Researcher: The target is sporulation protein YabP from Oscillospiraceae, possibly a single domain of it: MEEEKRHFITMENREKLTITEVEDVESFDEEKVVVYTSMGTMTVIGSEFRIHKLNVEDGQLVIEGEIDEIKYSQTRETSNQGGFFSRLFQ

The starting nanobody, numbered sequentially, is: QVQLQESGGGLVQPGGSLRLSCAASGLGFVILAIGWFRQAPGKEREFVAMIRWIGGRTDYADSVKGRFTISRDNGKNTVYLQMDSLKPEDTAVYYCAAGYVGIDTPIKDGLLASWGQGTQVTVSS

This is the structural model for those sequences.
């Protein structure tokens, strides 16, 4: 029996954020993280961000830092700018 | 840092095929994407293909779409570039590159990058 997959976020002390059902990482720097999830695009604003864990099989991302803002948008990828990663390889 | 080892280059006739491999290794890092670039003598290095680690999304340069396929091996940090219908203009040194981040370290500009040493692909009649 397959369980229905669900998107969760868990925030501890505004310092540790666990995100499930991550489908792609759009960008990641010390003040801003943008990820695509099963429930939409998620933007996290803060400071001193670092990755604690990224499990590609489970789609789990754990970030640490100071978390100021968490926003969702329903915009999937509509413009193909090559993304954050393609700019890195140019 | 992440280390990359390319393999699979060689000499092939026009219309032939080659498969390049890029094996990534390193501790304390998370790979976010691996891609291929190429450089012909006297020309600038150009993007060929990229695969994102989460989700497996791929991107290709227009000049190779429909002929080249990038893929990865689940359970290994290895990426492949299948090159079919090769043409003389595909002759170049092919480099793999990885974008990655350190675990539990501050991220100043997002990704770190590592490059392989390159593998020669020659398409000659």

Modeller: Every structure and effect here is predicted, and none rests on binding measurements.

Researcher: The first trial makes the binder replacements Arg52Trp and Ile54Val in CDR2 and Asp109Ser in CDR3. Arg52 salt-bridges to target Asp24 and touches Phe85, Ile54 lies against target Val22, Asp24 and Leu54, and Asp109 has no lasting partner. What is the impact on binding strength?

Modeller: Predicted strength decreases, so the starting design remains the baseline. The variant has no reliable pose, which leaves its contacts unknown. Tryptophan cannot form the salt bridge, but any of the replacements could be responsible.

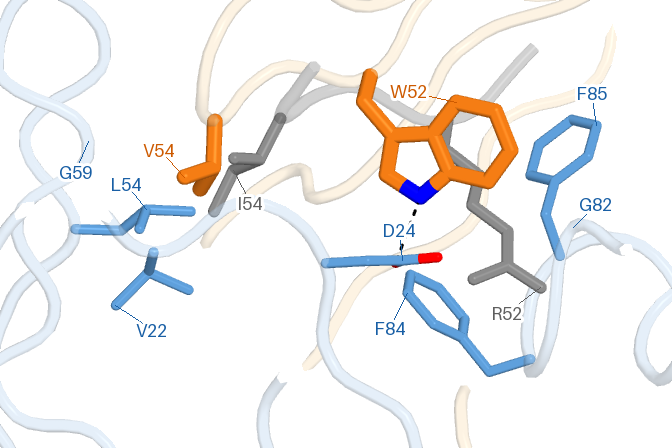
Ile54Val and Arg52Trp near target Val22, Asp24, Leu54 and Phe85, with old side chains gray, new ones orange and target residues blue. Each close-up shows one of several predicted models, with close polar atoms joined by dashes; only those that persist from model to model count as bonds in the text.

Researcher: Next come Leu32Thr in CDR1, Arg52Lys, and Leu111Phe in CDR3. Leu32 rests on target Phe85, Arg52 pairs with target Asp24, and Leu111 meets target Phe84 and Leu88. How is the favourability of binding affected?

Modeller: It is predicted to go down. Lys52 keeps the salt bridge and Phe111 meets target Phe28 and Phe84, but Thr32 only grazes the target. The pose shifts, and binder Ala33, Met50 and Ala97 leave target Phe89. Poorer hydrophobic packing may be the cost.

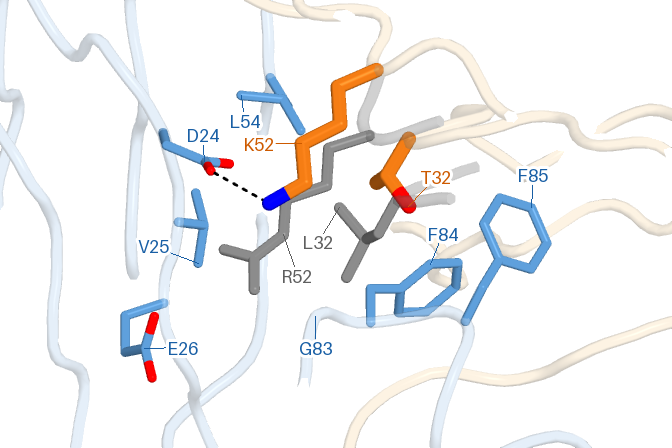
Arg52Lys and Leu32Thr near target Asp24, Leu54, Phe84 and Phe85.

Researcher: What happens with Trp53Phe in CDR2 and Gly99Arg in CDR3? Trp53 sits on target Val56, while Gly99 brushes target Leu88 and Phe89.

Modeller: Predicted binding goes up, and this becomes the baseline. Phe53 retains Val56, and Arg99 lies against target Phe84 and Leu88. In a shifted pose, binder Arg72 gains a salt bridge to target Glu57 and binder Ile103 reaches target Ile51. Arginine's long chain may fill space that glycine leaves empty, though neither replacement is isolated.

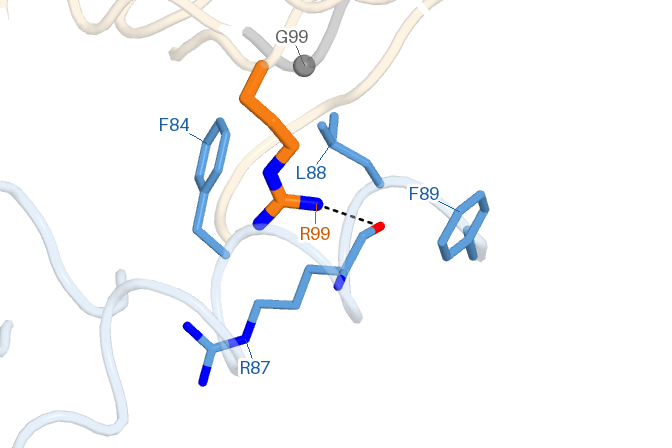
Gly99Arg beside target Phe84, Arg87, Leu88 and Phe89.

Researcher: Would Phe53Leu, changing the ring that covers target Val56, bind less well than the baseline?

Modeller: Yes, far less well by prediction. Leucine hardly reaches Val56, and binder Arg72 and Ile103 lose their holds on target Glu57 and Ile51. A broad ring probably helps seat this side of the nanobody.

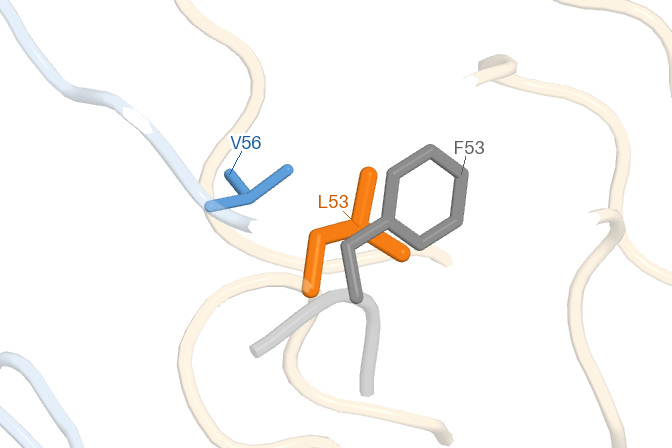
Phe53Leu beside target Val56.

Researcher: In CDR2, Ile54 now touches target Val22, Glu23 and Val56, and Arg57 sits near the like-charged target Arg76. Is binding diminished by Ile54Tyr with Arg57Gln?

Modeller: Yes, predicted binding is greatly diminished. Tyr54 spreads over more surface and hydrogen-bonds to the backbone of target Gln60, while Gln57 has no stable partner. However, the Arg72 bridge and Ile103's contact with target Ile51 vanish again. The extra bulk may unseat the binder.

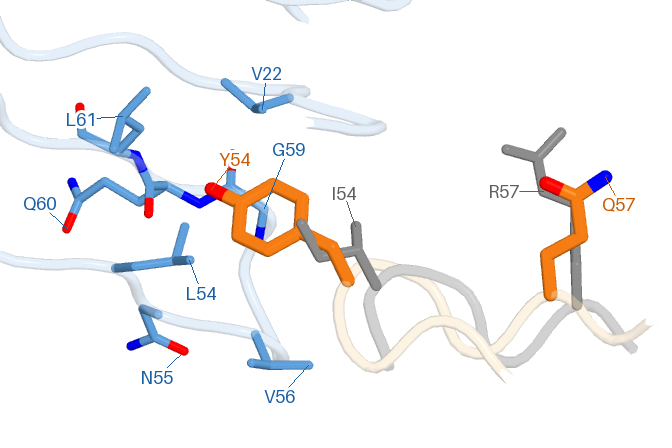
Ile54Tyr and Arg57Gln near target Val22, Leu54, Val56 and Gln60.

Researcher: Take Val30Leu in CDR1 with Ile54Val and Asp59Val in CDR2. Val30 touches target Leu54, Ile54 occupies the patch around target Val22, and Asp59 skims target Gln81. What is the impact?

Modeller: Computed binding strength decreases. Leu30 keeps its partner, Val54 trades target Val22 for Leu54, and Val59 reaches target Phe85. Binder Arg99 exchanges target Phe84 for Phe89, and the same Arg72 and Ile103 contacts disappear. The new packing apparently fails to compensate.

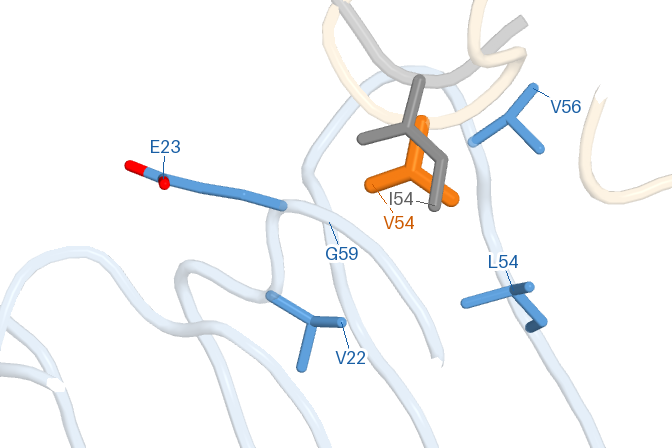
Ile54Val near target Val22, Glu23, Leu54 and Val56.

Researcher: Arg99 lies along target Phe84 and Leu88. How does Arg99Pro affect the favourability of binding?

Modeller: It falls sharply in the prediction. Pro99 touches target Leu88 and Phe89, but the pose moves, taking binder Phe53 off target Val56 and Phe37 off target Phe85. Proline lacks arginine's reach and constrains the backbone, and either could matter.

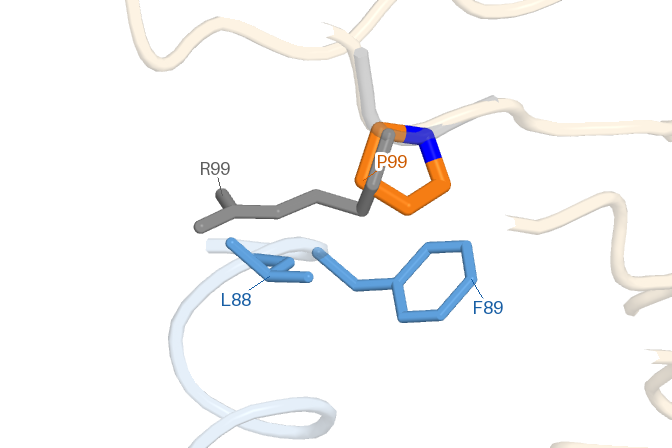
Arg99Pro near target Leu88 and Phe89, with the old binder laid onto the new pose.

Researcher: Leu32 now contacts target Val25 and Leu54, and Arg52 bridges to target Asp24. What happens with Leu32Phe and Arg52Gln?

Modeller: Binding is expected to go down. Phe32 adds target Ile51 and Phe84, but binder Ile103 loses Ile51 and Leu111 loses target Val25. Gln52 offers Asp24 only a neutral hydrogen bond. Crowding by the ring or the missing charge could explain it.

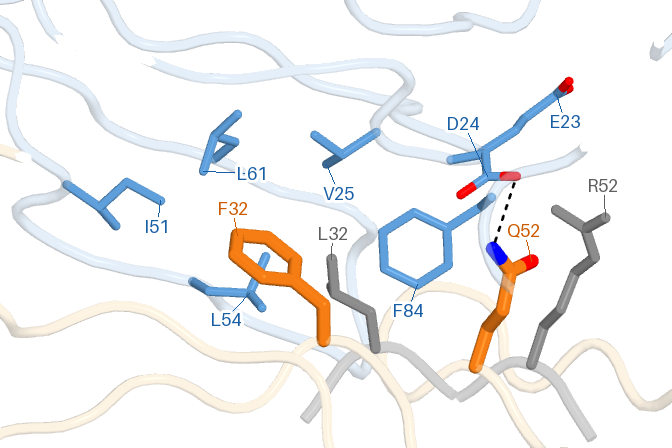
Leu32Phe and Arg52Gln near target Asp24, Val25, Ile51 and Phe84.

Researcher: Ile54 covers target Val22, Glu23 and Val56, and Arg99 covers target Phe84 and Leu88. Would Ile54Thr with Arg99His bind less well?

Modeller: Yes, the predicted drop is large. Thr54 keeps only Val56, His99 keeps only Phe84, and the Arg72 bridge breaks. Both side chains are shorter, so lost packing is a plausible cause.

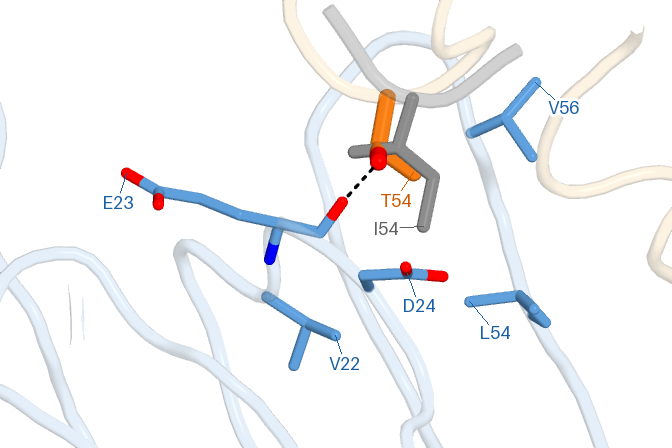
Ile54Thr near target Val22, Glu23 and Val56.

Researcher: Within CDR3, Ala98 has no regular partner, Thr105 grazes target Arg50, and Gly110 shares a backbone hydrogen bond with target Phe28. Is binding diminished by Ala98Phe, Thr105Glu and Gly110Trp together?

Modeller: Yes, it is predicted to weaken. Phe98 just brushes target Phe85, and Glu105 forms no salt bridge with Arg50. Trp110 lies on target Ser27 and Phe28 and still bonds to that backbone, while binder Leu111 leaves target Val25. The added bulk may disturb the loop.

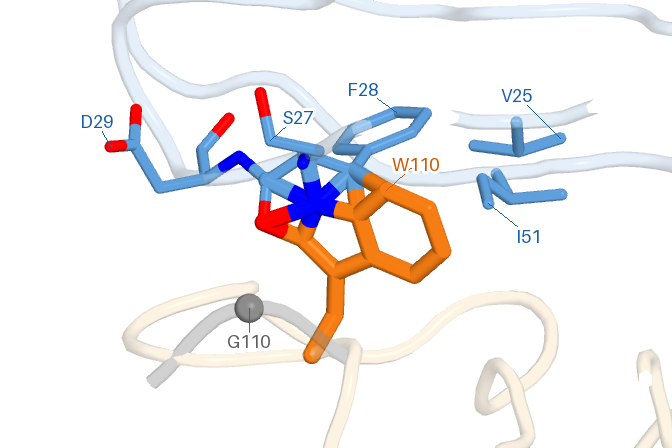
Gly110Trp near target Val25, Ser27 and Phe28.

Researcher: What is the impact of Phe53Trp with Ala98Lys? Phe53 rests on target Val56, and Ala98 still lacks a partner.

Modeller: Predicted binding strength decreases greatly. Trp53 keeps Val56 and Lys98 scarcely meets target Phe89, but the Arg72 bridge and Ile103's contact with target Ile51 are lost. Phenylalanine may suit this pose better, although the lysine could equally be at fault.

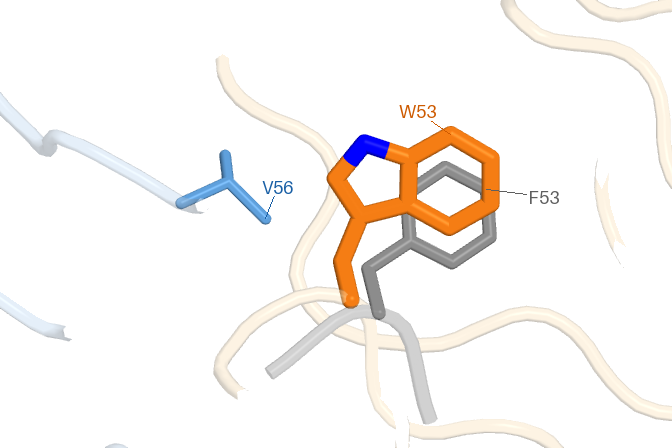
Phe53Trp beside target Val56.

Researcher: Ala33 in CDR1 only skims target Phe84. How does Ala33Gly affect the favourability of binding?

Modeller: It goes up in the prediction, giving a new baseline. Gly33 itself only brushes target Phe84 and Phe85, but binder Arg99 gives up target Leu88 and hydrogen-bonds to the Phe84 backbone. Removing the methyl group may let the target helix settle closer.

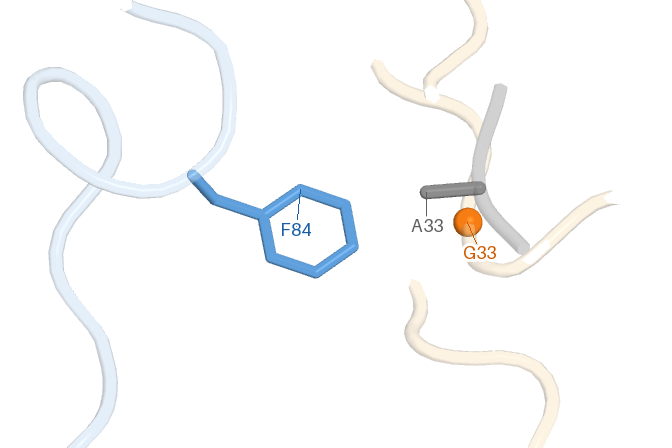
Ala33Gly beside target Phe84.

Researcher: Gly110 has its backbone bond to target Phe28. What happens with Gly110Ala?

Modeller: Predicted binding stays about level, so glycine remains. Alanine preserves the bond and adds packing against Phe28. The backbone interaction presumably matters more than a methyl group.

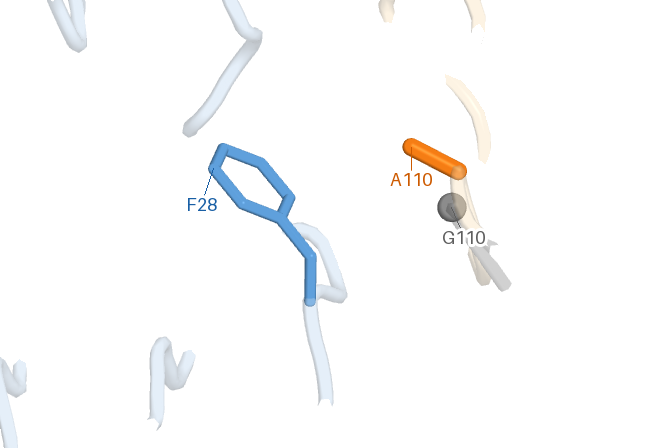
Gly110Ala beside target Phe28.

Researcher: Ala98 now lightly touches target Phe85. Would Ala98Ser bind less well?

Modeller: No, it is predicted to bind about as well, and the baseline stands. Serine makes the same glancing contact, so its hydroxyl seems to add little.

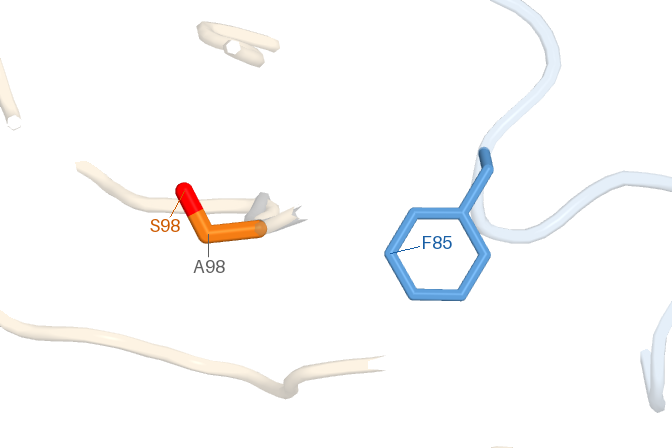
Ala98Ser beside target Phe85.

Researcher: Is binding diminished by Ile54Pro alone, at the patch of target Val22, Glu23 and Val56?

Modeller: Yes, computed binding is diminished. Proline adds target Leu54 and Gly59, and binder Arg52 gains a salt bridge to target Glu26. Yet binder Phe53, Arg72 and Ile103 lose target Val56, Glu57 and Ile51, respectively. Proline probably reshapes CDR2 at their expense.

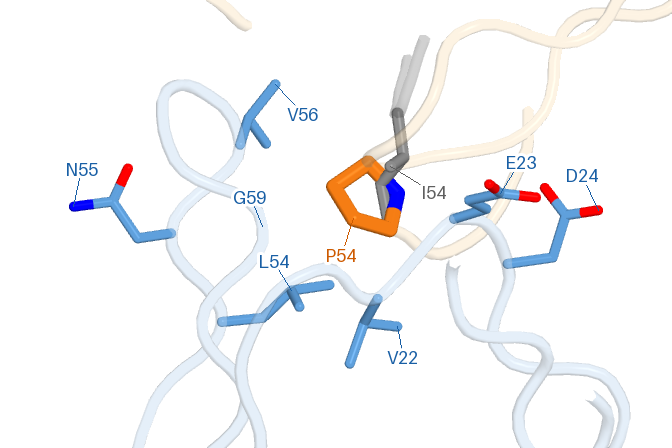
Ile54Pro near target Val22, Glu23, Leu54, Val56 and Gly59.

Researcher: Arg52 bridges to target Asp24 and leans on Phe84. What is the impact of Arg52Lys by itself?

Modeller: Predicted strength is essentially unaffected, and arginine stays. Lysine keeps both interactions and hydrogen-bonds to the backbone of target Ser79. A long, positive side chain seems sufficient here.

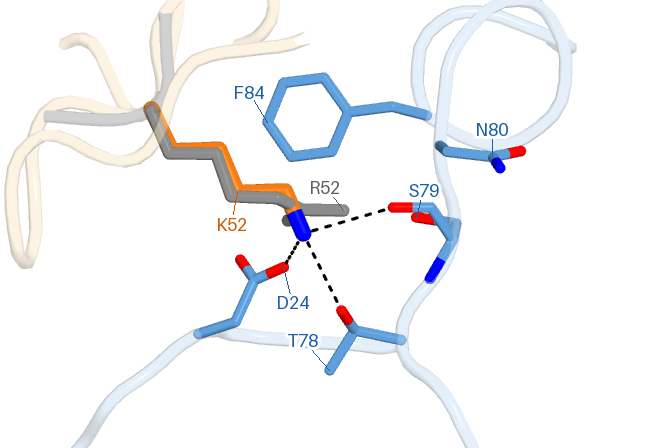
Arg52Lys near target Asp24, Ser79 and Phe84.

Researcher: Consider Ile34Met in CDR1 with Gly102Leu and Leu111Ile in CDR3. Ile34 grazes target Phe85, and Gly102 grazes target Ile51. Leu111 touches target Ser27 and hydrogen-bonds through its backbone to target Arg87. How is the favourability of binding affected?

Modeller: It is predicted to rise, and all three enter the baseline. Met34 and Leu102 remain marginal contacts. Ile111 keeps the bond and nestles among target Val25, Ser27, Phe28 and Arg87, while binder Asp59 meets target Gln81. Isoleucine's branching may fit better, but its contribution is not isolated.

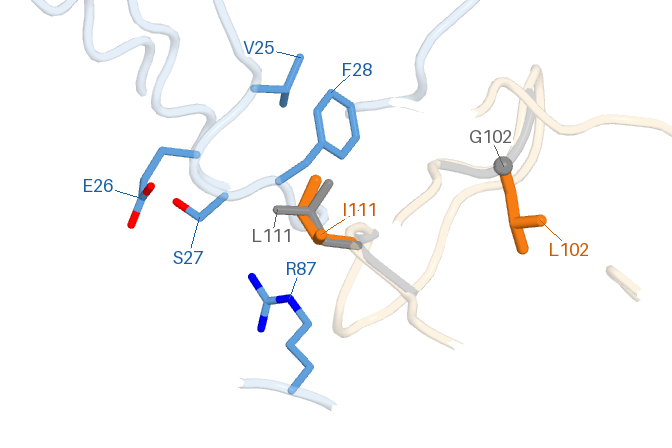
Leu111Ile and Gly102Leu, with target Val25, Ser27, Phe28 and Arg87.

Researcher: Asp104 in CDR3 pairs its backbone with target Ile51, hydrogen-bonds to target His52 and sits near the like-charged target Glu64. What happens with Asp104Ser?

Modeller: Binding is expected to stay put, so aspartate is retained. The backbone pairing survives, but Ser104 and binder Ile103 both lose His52. Relief of charge repulsion may offset those losses.

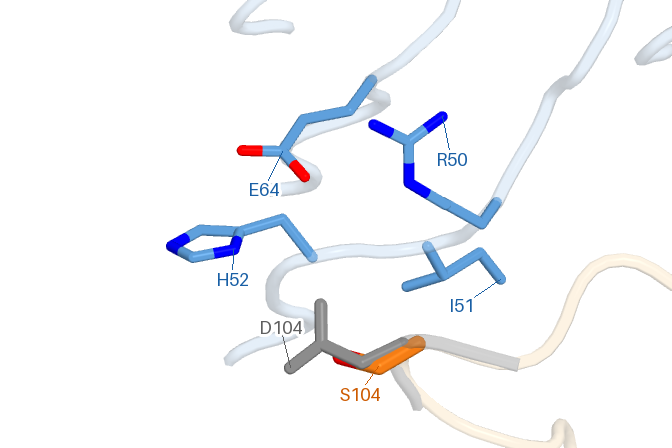
Asp104Ser near target Ile51, His52 and Glu64.

Researcher: Pro106 in CDR3 makes only faint contact with target Phe49 and Arg50. Would Pro106Ile bind less well?

Modeller: No, it is predicted to bind better and becomes the baseline. Ile106 lies against target Glu48 and Arg50, probably using the nonpolar stretches of their side chains. Binder Arg99 also no longer sits close to the like-charged target Arg87.

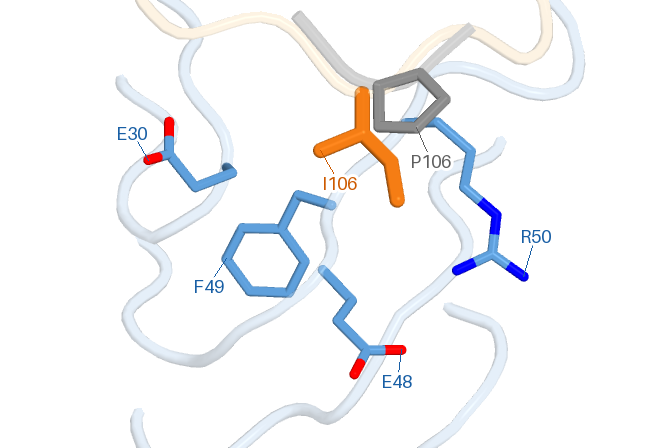
Pro106Ile near target Glu48, Phe49 and Arg50.

Researcher: Which design is best overall?

Modeller: That last baseline, which carries Ala33Gly, Ile34Met, Trp53Phe, Gly99Arg, Gly102Leu, Pro106Ile and Leu111Ile. It is predicted to bind far better than the start, with a confidently modelled interface: QVQLQESGGGLVQPGGSLRLSCAASGLGFVILGMGWFRQAPGKEREFVAMIRFIGGRTDYADSVKGRFTISRDNGKNTVYLQMDSLKPEDTAVYYCAARYVLIDTIIKDGILASWGQGTQVTVSS

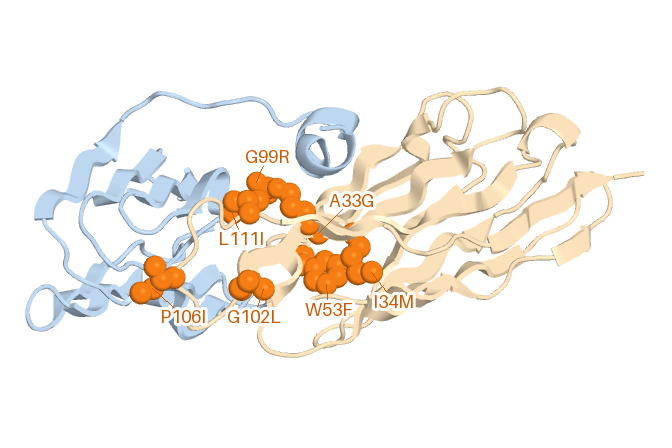
The final complex, with the target pale blue, the binder pale orange and side chains that differ from the start as orange spheres.

Researcher: What does this target want from a binder?

Modeller: The predictions favor hydrophobic cover for the target's helical Phe84, Phe85, Leu88 and Phe89, supplied by binder Phe37, Met50, Ala97, Ala113 and Trp115, with glycine at 33 apparently leaving room. Binder Arg99 packs there too and salt-bridges to target Asp24, which also pairs with arginine or lysine at binder position 52.

Around target Val22 and Val56, they favor binder Phe53 and Ile54, with framework Arg72 paired to target Glu57. Along the target's strands, they favor backbone bonds from binder 104 to Ile51 and from 110 to Phe28, supported by branched hydrophobic side chains at binder 103, 106 and 111.

They disfavor leucine at binder 53 and proline at 54 or 99. Less certainly, because the replacements come in groups, they also disfavor a neutral residue at 52 or a bulky one at 98. Above all, new contacts tend not to pay when they displace those already seating the binder, particularly at target Glu57 and Ile51.